Designing a minibinder against a teleost THD domain-containing protein

The starting design was a 72-residue minibinder that lay along the edge of a β-sheet in its target, a THD domain-containing protein from teleost fish. Nothing was measured in the lab: the structures were predicted, and each effect was judged from the computed interface.

Target sequence: MIDWKGVQYQYQEDIPKEVPPTSRPNPIVLPSKPVAHLTAGPQAPHGDGVMVWNMQAEPILHEMEYKDGKLVIQKEGYYYVYSKIFFSEVDVAFTHSVCRTTPRYLGKDIELLESRRYYPKFGKIMSTSNSYLGGVFHLFEDDSIFVKVKNVTQVRIQHSTENVFGIYMI

Starting design: DPLERALRILRALAERTVRDGLFGPNSVLAVQASEELFVKVENDDGDVRVIKYRQVGPDKTVLDEFPASELN

A model of the two together, with the target as the first chain:
Amino acid sequence: MIDWKGVQYQYQEDIPKEVPPTSRPNPIVLPSKPVAHLTAGPQAPHGDGVMVWNMQAEPILHEMEYKDGKLVIQKEGYYYVYSKIFFSEVDVAFTHSVCRTTPRYLGKDIELLESRRYYPKFGKIMSTSNSYLGGVFHLFEDDSIFVKVKNVTQVRIQHSTENVFGIYMI
Amino acid sequence: DPLERALRILRALAERTVRDGLFGPNSVLAVQASEELFVKVENDDGDVRVIKYRQVGPDKTVLDEFPASELN
Repeated sequence: MIDWKGVQYQYQEDIPKEVPPTSRPNPIVLPSKPVAHLTAGPQAPHGDGVMVWNMQAEPILHEMEYKDGKLVIQKEGYYYVYSKIFFSEVDVAFTHSVCRTTPRYLGKDIELLESRRYYPKFGKIMSTSNSYLGGVFHLFEDDSIFVKVKNVTQVRIQHSTENVFGIYMI
Repeated sequence: DPLERALRILRALAERTVRDGLFGPNSVLAVQASEELFVKVENDDGDVRVIKYRQVGPDKTVLDEFPASELN
């Protein structure tokens, strides 16, 4: 039985029509829709807290560009945007956000998603946790989407899959 | 009805997050429709609410707030 990775090999094809009523799942939707899935590497973020993603880990990146931690939209539409960060509870709070810049509004980042988590004070055993952000947004050509963390030293990178940033057109 | 559609999408996103093992008390989920933004948030007590914003660029103005029961 071919694993889901083998299914990806097939294929730039339109969803094949099924013979009903087996309700054949479509093995691949189409690479023509923009999609990205990035995982963190050991690179330090920029001084402004923008996460940098590991381009050497064979990321999924189709019909959009990556530049300096940011995904650049080429095709206007509605996108599901998500990010997960694995972090240490060593400070008083952890702040995780997904931001957008756009030629349609110059001068400021537009915060799409933000989570601030406060946790118990010092003197406790160091704990780890996950922060999850996800949402559906209307994005336009040349928009840049990126992930920010207020204190990047809290981010834990033991395995690449613990920290992710992804987007796909829906 | 745009509100019901937004809530249905938020529910589907929440279910997917749990099923994919990405769930957690820090999960923030949102859906944008035009200048309206619906955000699912969890407060410190674990209460889950949906906040409706009007968003123009970086500026958000709270328009309404709904209890977690609207996500079922």

The binder's first strand paired with the target, V28, A30 and Q32 making backbone hydrogen bonds to target Y132, G134 and V136. In the preceding loop, L22 rested on target K84 and Y132, and N26 on target R117. From the helix, L13 met target Y80 and V136, and R16 hydrogen-bonded to target Y168. Loop residue P58 sat against target Y105, K108 and I110. Each variant was made from the working design, the best one up to that point, and compared with it.

1. Q55F was predicted to rank below the starting design. This glutamine in the binder's third strand had only grazed target I110 and E111, and with phenylalanine there was no reliable pose. A rigid ring unable to hydrogen-bond may have fitted poorly there, and Q55 was kept.

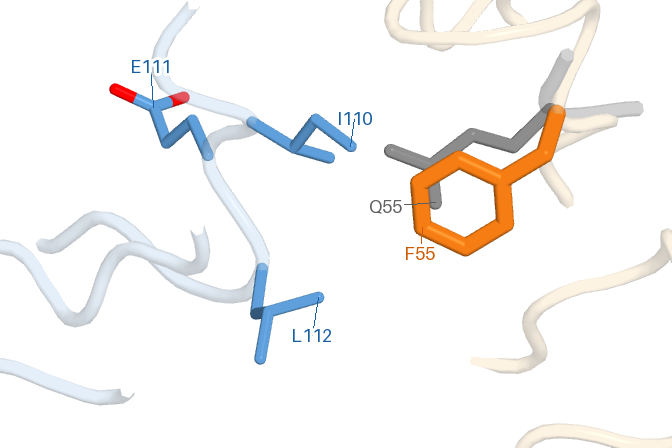
Q55F near target I110, E111 and L112, with the old side chain gray, the new one orange and target residues blue. Throughout, dashed lines are the polar contacts of just the one model drawn; a bond that most other predictions lack is treated as absent in the text.

2. The predicted outcome of G24H for target engagement was essentially no change. Histidine at this loop position packed against target Y132, which glycine had hardly reached, but the pose moved and binder L22 lost its contact with the same tyrosine. One contact seemed to replace another, and G24 stayed.

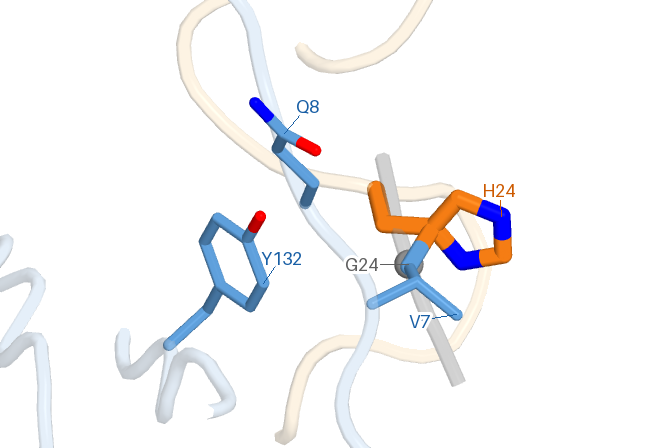
G24H with target V7, Q8 and Y132, the earlier binder overlaid on the variant's pose.

3. Under G21K/L29E, modelled binding was worse, and no trustworthy pose emerged. Loop residue G21 had made no lasting target contact, while L29 in the first strand had covered target G134. Burying a carboxylate there could be costly, but so could losing a flexible loop glycine. Neither substitution was isolated or kept.

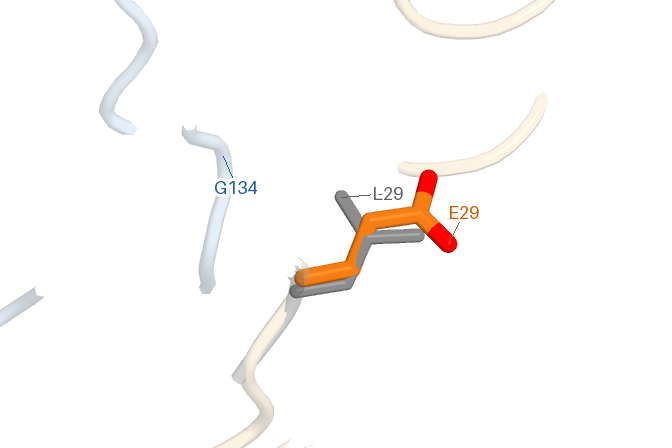
L29E beside target G134.

4. In the R16K/V28E variant, the predicted interaction was weakened, and the model could not place the binder with confidence. Helix residue R16 had bonded to target Y168, and V28 had packed against target S115 and L133 within the strand pairing. Glutamate is charged and a poorer strand former than valine, making it a plausible culprit, though the lysine may have contributed. Both were dropped.

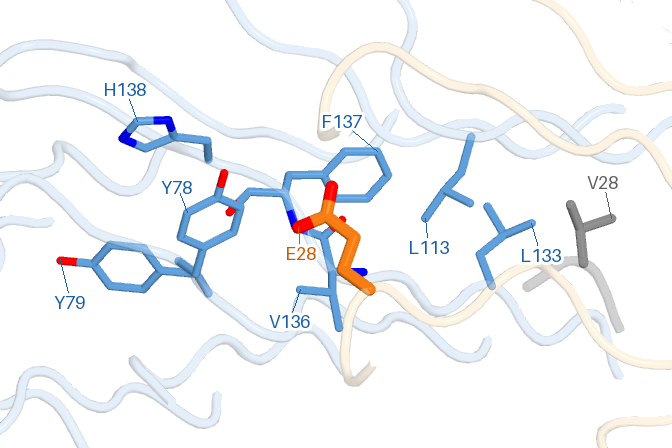
V28E overlaid on the earlier pose, with target residues including L113, L133, V136 and F137.

5. As for F23Y/K60R, the binder was predicted to bind better, and this became the working design. In the fourth strand, K60 had only brushed target E111 and L112, whereas arginine, with its additional donors, hydrogen-bonded to the backbone of both. Loop position 23 lost its backbone bond to target Y132 and kept only a light touch. The contacts pointed toward arginine, but the substitutions were never tested apart.

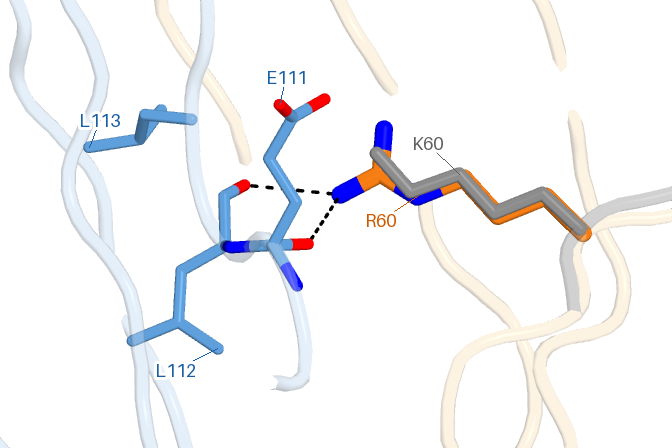
K60R with target E111, L112 and L113.

6. Modelling placed V41I far above the working design, and it was carried forward. Neither valine nor isoleucine at this second-strand position held a steady target contact. The pose shifted, however, and binder N26 gained hydrogen bonds to target S115, R117 and S129, while binder L37 left target F137 and R60 lost its bond to target L112. The extra carbon may have adjusted the binder's own packing and seated the loop better, though the contacts did not show how.

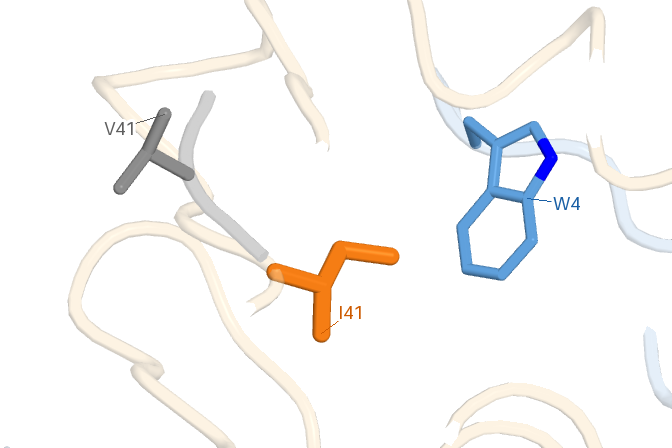
V41I with target W4, the earlier binder overlaid on the variant's pose.

7. The computed outcome of L29A was a loss. Leucine had by now been covering both target Y132 and G134, and alanine scarcely reached G134. The pose moved, binder N26 and V28 lost contacts with target S115, and target E114 came near both binder K40, a salt bridge, and binder E42, a like charge. Since glycine offers no side chain, leucine probably supplied the bulk to fill that space, and it was retained.

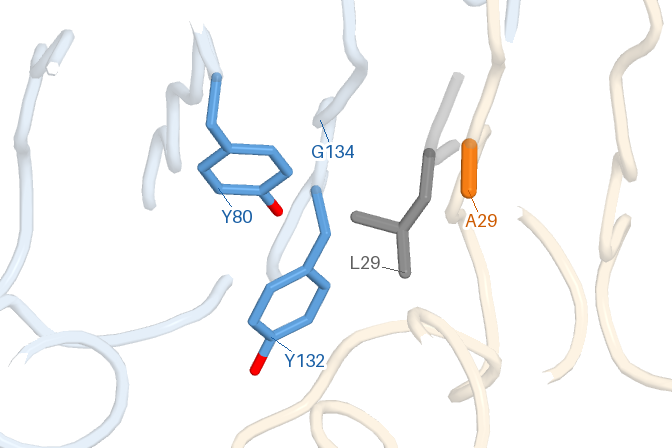
L29A with target Y80, Y132 and G134.

8. Under A30Q, predicted binding was worse. Glutamine kept this strand position's backbone bonds to target G134 and V136 and its packing on target F137, and added a bond to the backbone of target L112. Elsewhere, binder V31 gained contact with target V136, while Q55 lost a bond it had been making to the backbone of target E111. The contacts did not clearly explain the decline, though a long polar side chain may have been crowded here. A30 stayed.

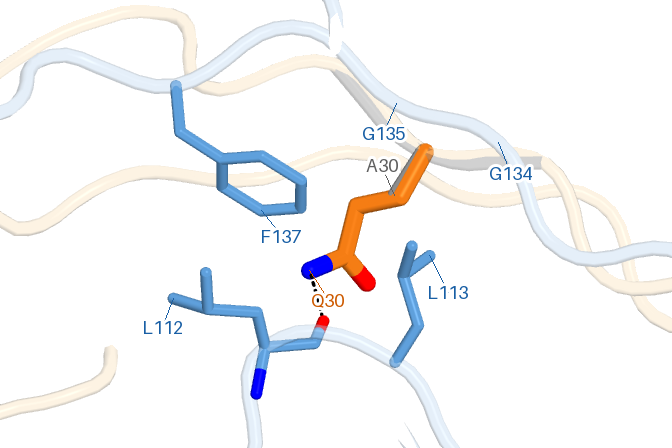
A30Q among target L112, L113, G134, G135 and F137.

9. In the V18K/N72Q variant, the modelled interaction was roughly preserved. Helix residue V18 had skimmed target V7, and the C-terminal N72 had packed on target M1 and bonded to the backbone of target I2. The pose shifted and neither replacement held a contact, suggesting that these peripheral touches mattered little. The pair was not adopted.

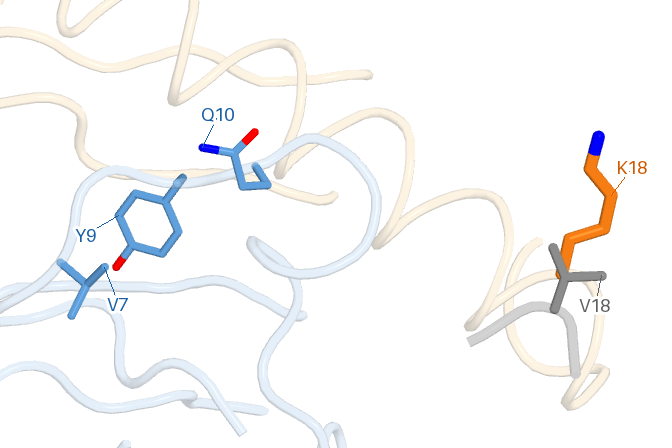
V18K near target V7, Y9 and Q10.

10. With E15M, the binder was expected to bind about as well as before. The helix glutamate had just reached target I2, and methionine found no steady partner. Binder N26 traded its backbone bond to target S115 for one to target Y132, and L22 left target K84. The added hydrophobicity apparently had nothing to pack against, and E15 remained.

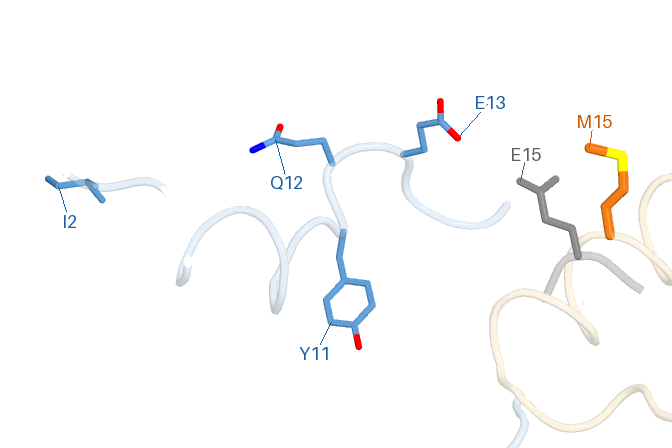
E15M near target I2, Y11, Q12 and E13.

11. The prediction put R19V/N26Q far below the working design. Helix residue R19 had only brushed target Q10, Q12, E13 and I15, but N26 had bonded to target S115, R117, S129 and N130. Neither replacement kept a steady contact, and in the shifted pose binder V28 lost its packing on target S115 and L133 and its pairing with target Y132. Glutamine's extra methylene probably spoiled a close polar fit, although a share for R19V could not be excluded. Both were discarded.

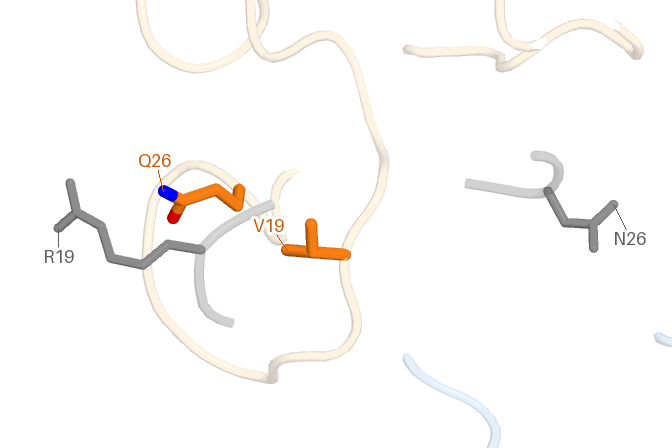
R19V and N26Q with the earlier binder overlaid on the variant's pose, no target residue being near enough to draw.

12. For R11K, the predicted outcome was no real change. The helix arginine had been in faint contact with target M1 and I2, and lysine kept the charge but not the contact. Binder N26 also lost its bonds to target S129 and N130, so its network seemed able to tolerate partial loss. R11 stayed.

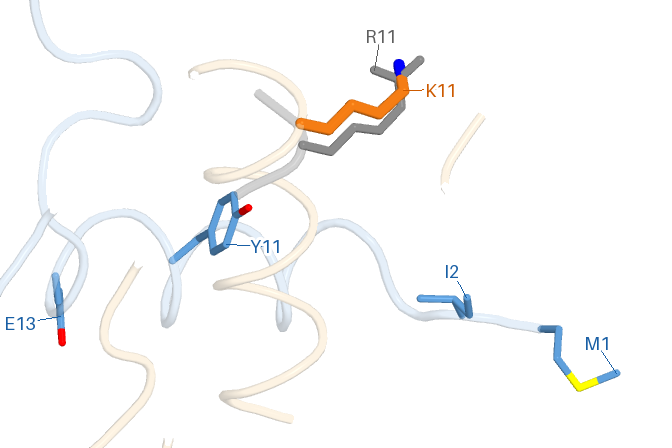
R11K near target M1, I2, Y11 and E13.

13. Under N72R, computed binding was largely unaffected. The pose shifted, and arginine did not reproduce asparagine's contacts with target M1 and I2. As with glutamine earlier, this suggested that the meeting of two probably mobile chain ends added little. The working design was unchanged.

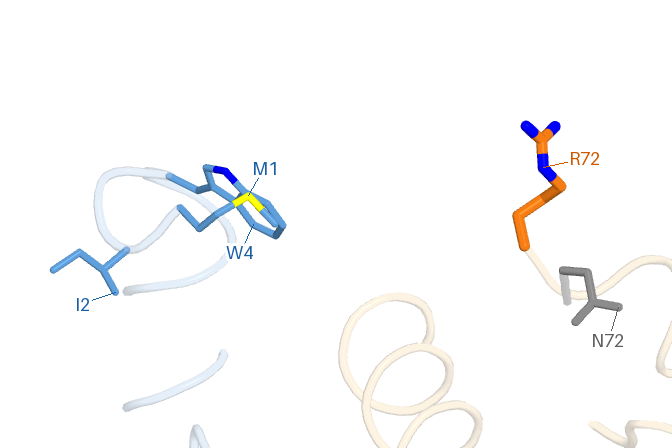
N72R near target M1, I2 and W4.

14. In the Q55S/P58D variant, the predicted interaction was about the same. The shorter serine gave up glutamine's bond to the backbone of target E111, while aspartate kept proline's packing on target Y105 and K108 and added a hydrogen bond to Y105. The effects may have cancelled, or both been small, and neither substitution was kept.

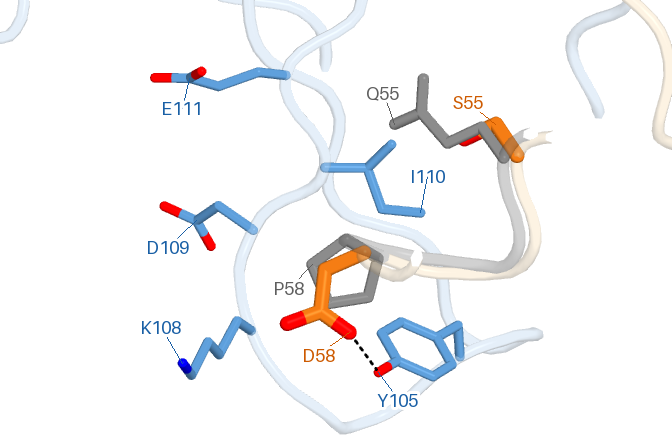
Q55S and P58D with target Y105, K108, D109, I110 and E111.

15. As for D45G, modelled binding ended up much as before. The loop aspartate had packed against target R117 and formed a salt bridge with it. Glycine hardly touched that arginine, and binder N26 lost its side-chain bond to it too. Exposed ion pairs often contribute little because water competes for both charges, which may have applied here. D45 remained.

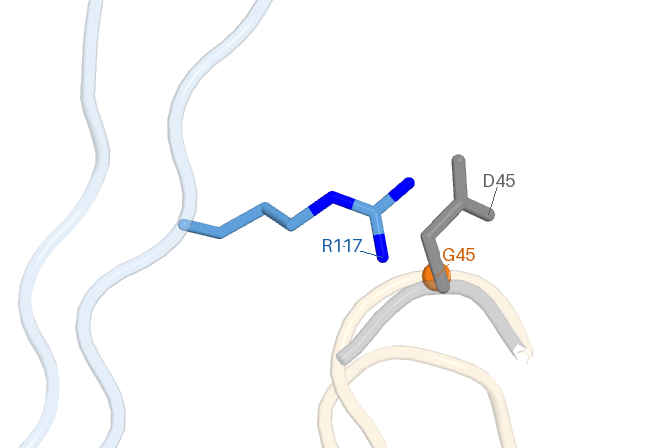
D45G beside target R117.

16. P58Y/A68V was computed to rank level with the working design. Tyrosine bonded to the backbone of target L106 and K108 and packed on target K108 and I110, in place of proline's packing on Y105 and K108. Loop position 68 made no steady contact either way. This target loop seemed to accommodate varied side chains without rewarding them, and the pair was left out.

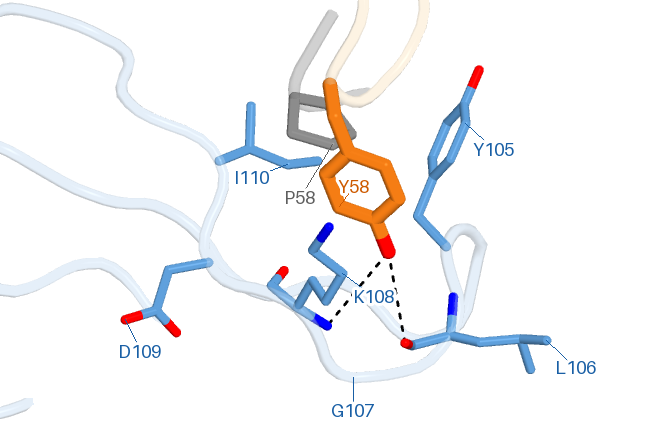
P58Y along the target segment from Y105 to I110.

17. The predicted outcome of R11I was little or no change. Isoleucine removed the charge and lost arginine's light contact with target M1 and I2. Together with the lysine variant, this suggested that the interface depended little on this helix position, and the substitution was not kept.

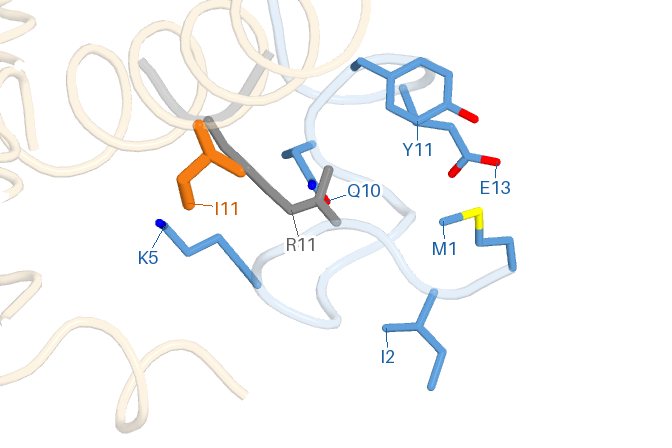
R11I near target residues including M1, I2, Y11 and E13.

The best design overall was the sixth variant, carrying F23Y/V41I/K60R. It had a confidently predicted interface and ranked far above the start.

Final design: DPLERALRILRALAERTVRDGLYGPNSVLAVQASEELFVKIENDDGDVRVIKYRQVGPDRTVLDEFPASELN

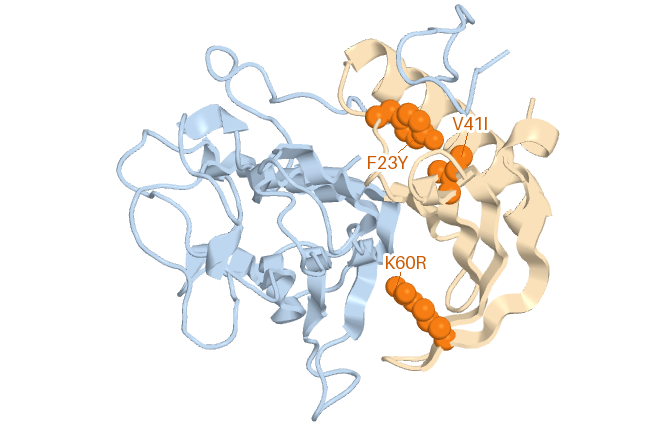
The final complex, with the target pale blue, the binder pale orange and side chains that differ from the start shown as orange spheres.

For this target, the predictions favored a binder strand paired with target Y132, G134 and V136 through positions 28, 30 and 32. They preferred leucine to alanine at 29, over target G134, and alanine to glutamine at 30, beside target F137. Valine at 28 suited target S115 and L133. Just before that strand, they favored a short amide, N26, among target S115, R117, S129 and N130, although individual bonds there were dispensable. Isoleucine at 41 gave the largest predicted gain, apparently indirectly, and arginine at 60, reaching the target backbone at E111, helped as part of a pair with F23Y.

The models argued against phenylalanine at 55 and, on the evidence of paired substitutions only, against glutamate at 28 or 29 and glutamine at 26. The substitutions tried at binder positions 11, 15, 18, 24, 45, 58, 68 and 72 made little predicted difference, so the predictions favored protecting the paired strand and the loop residue N26 over adding contacts around the rim.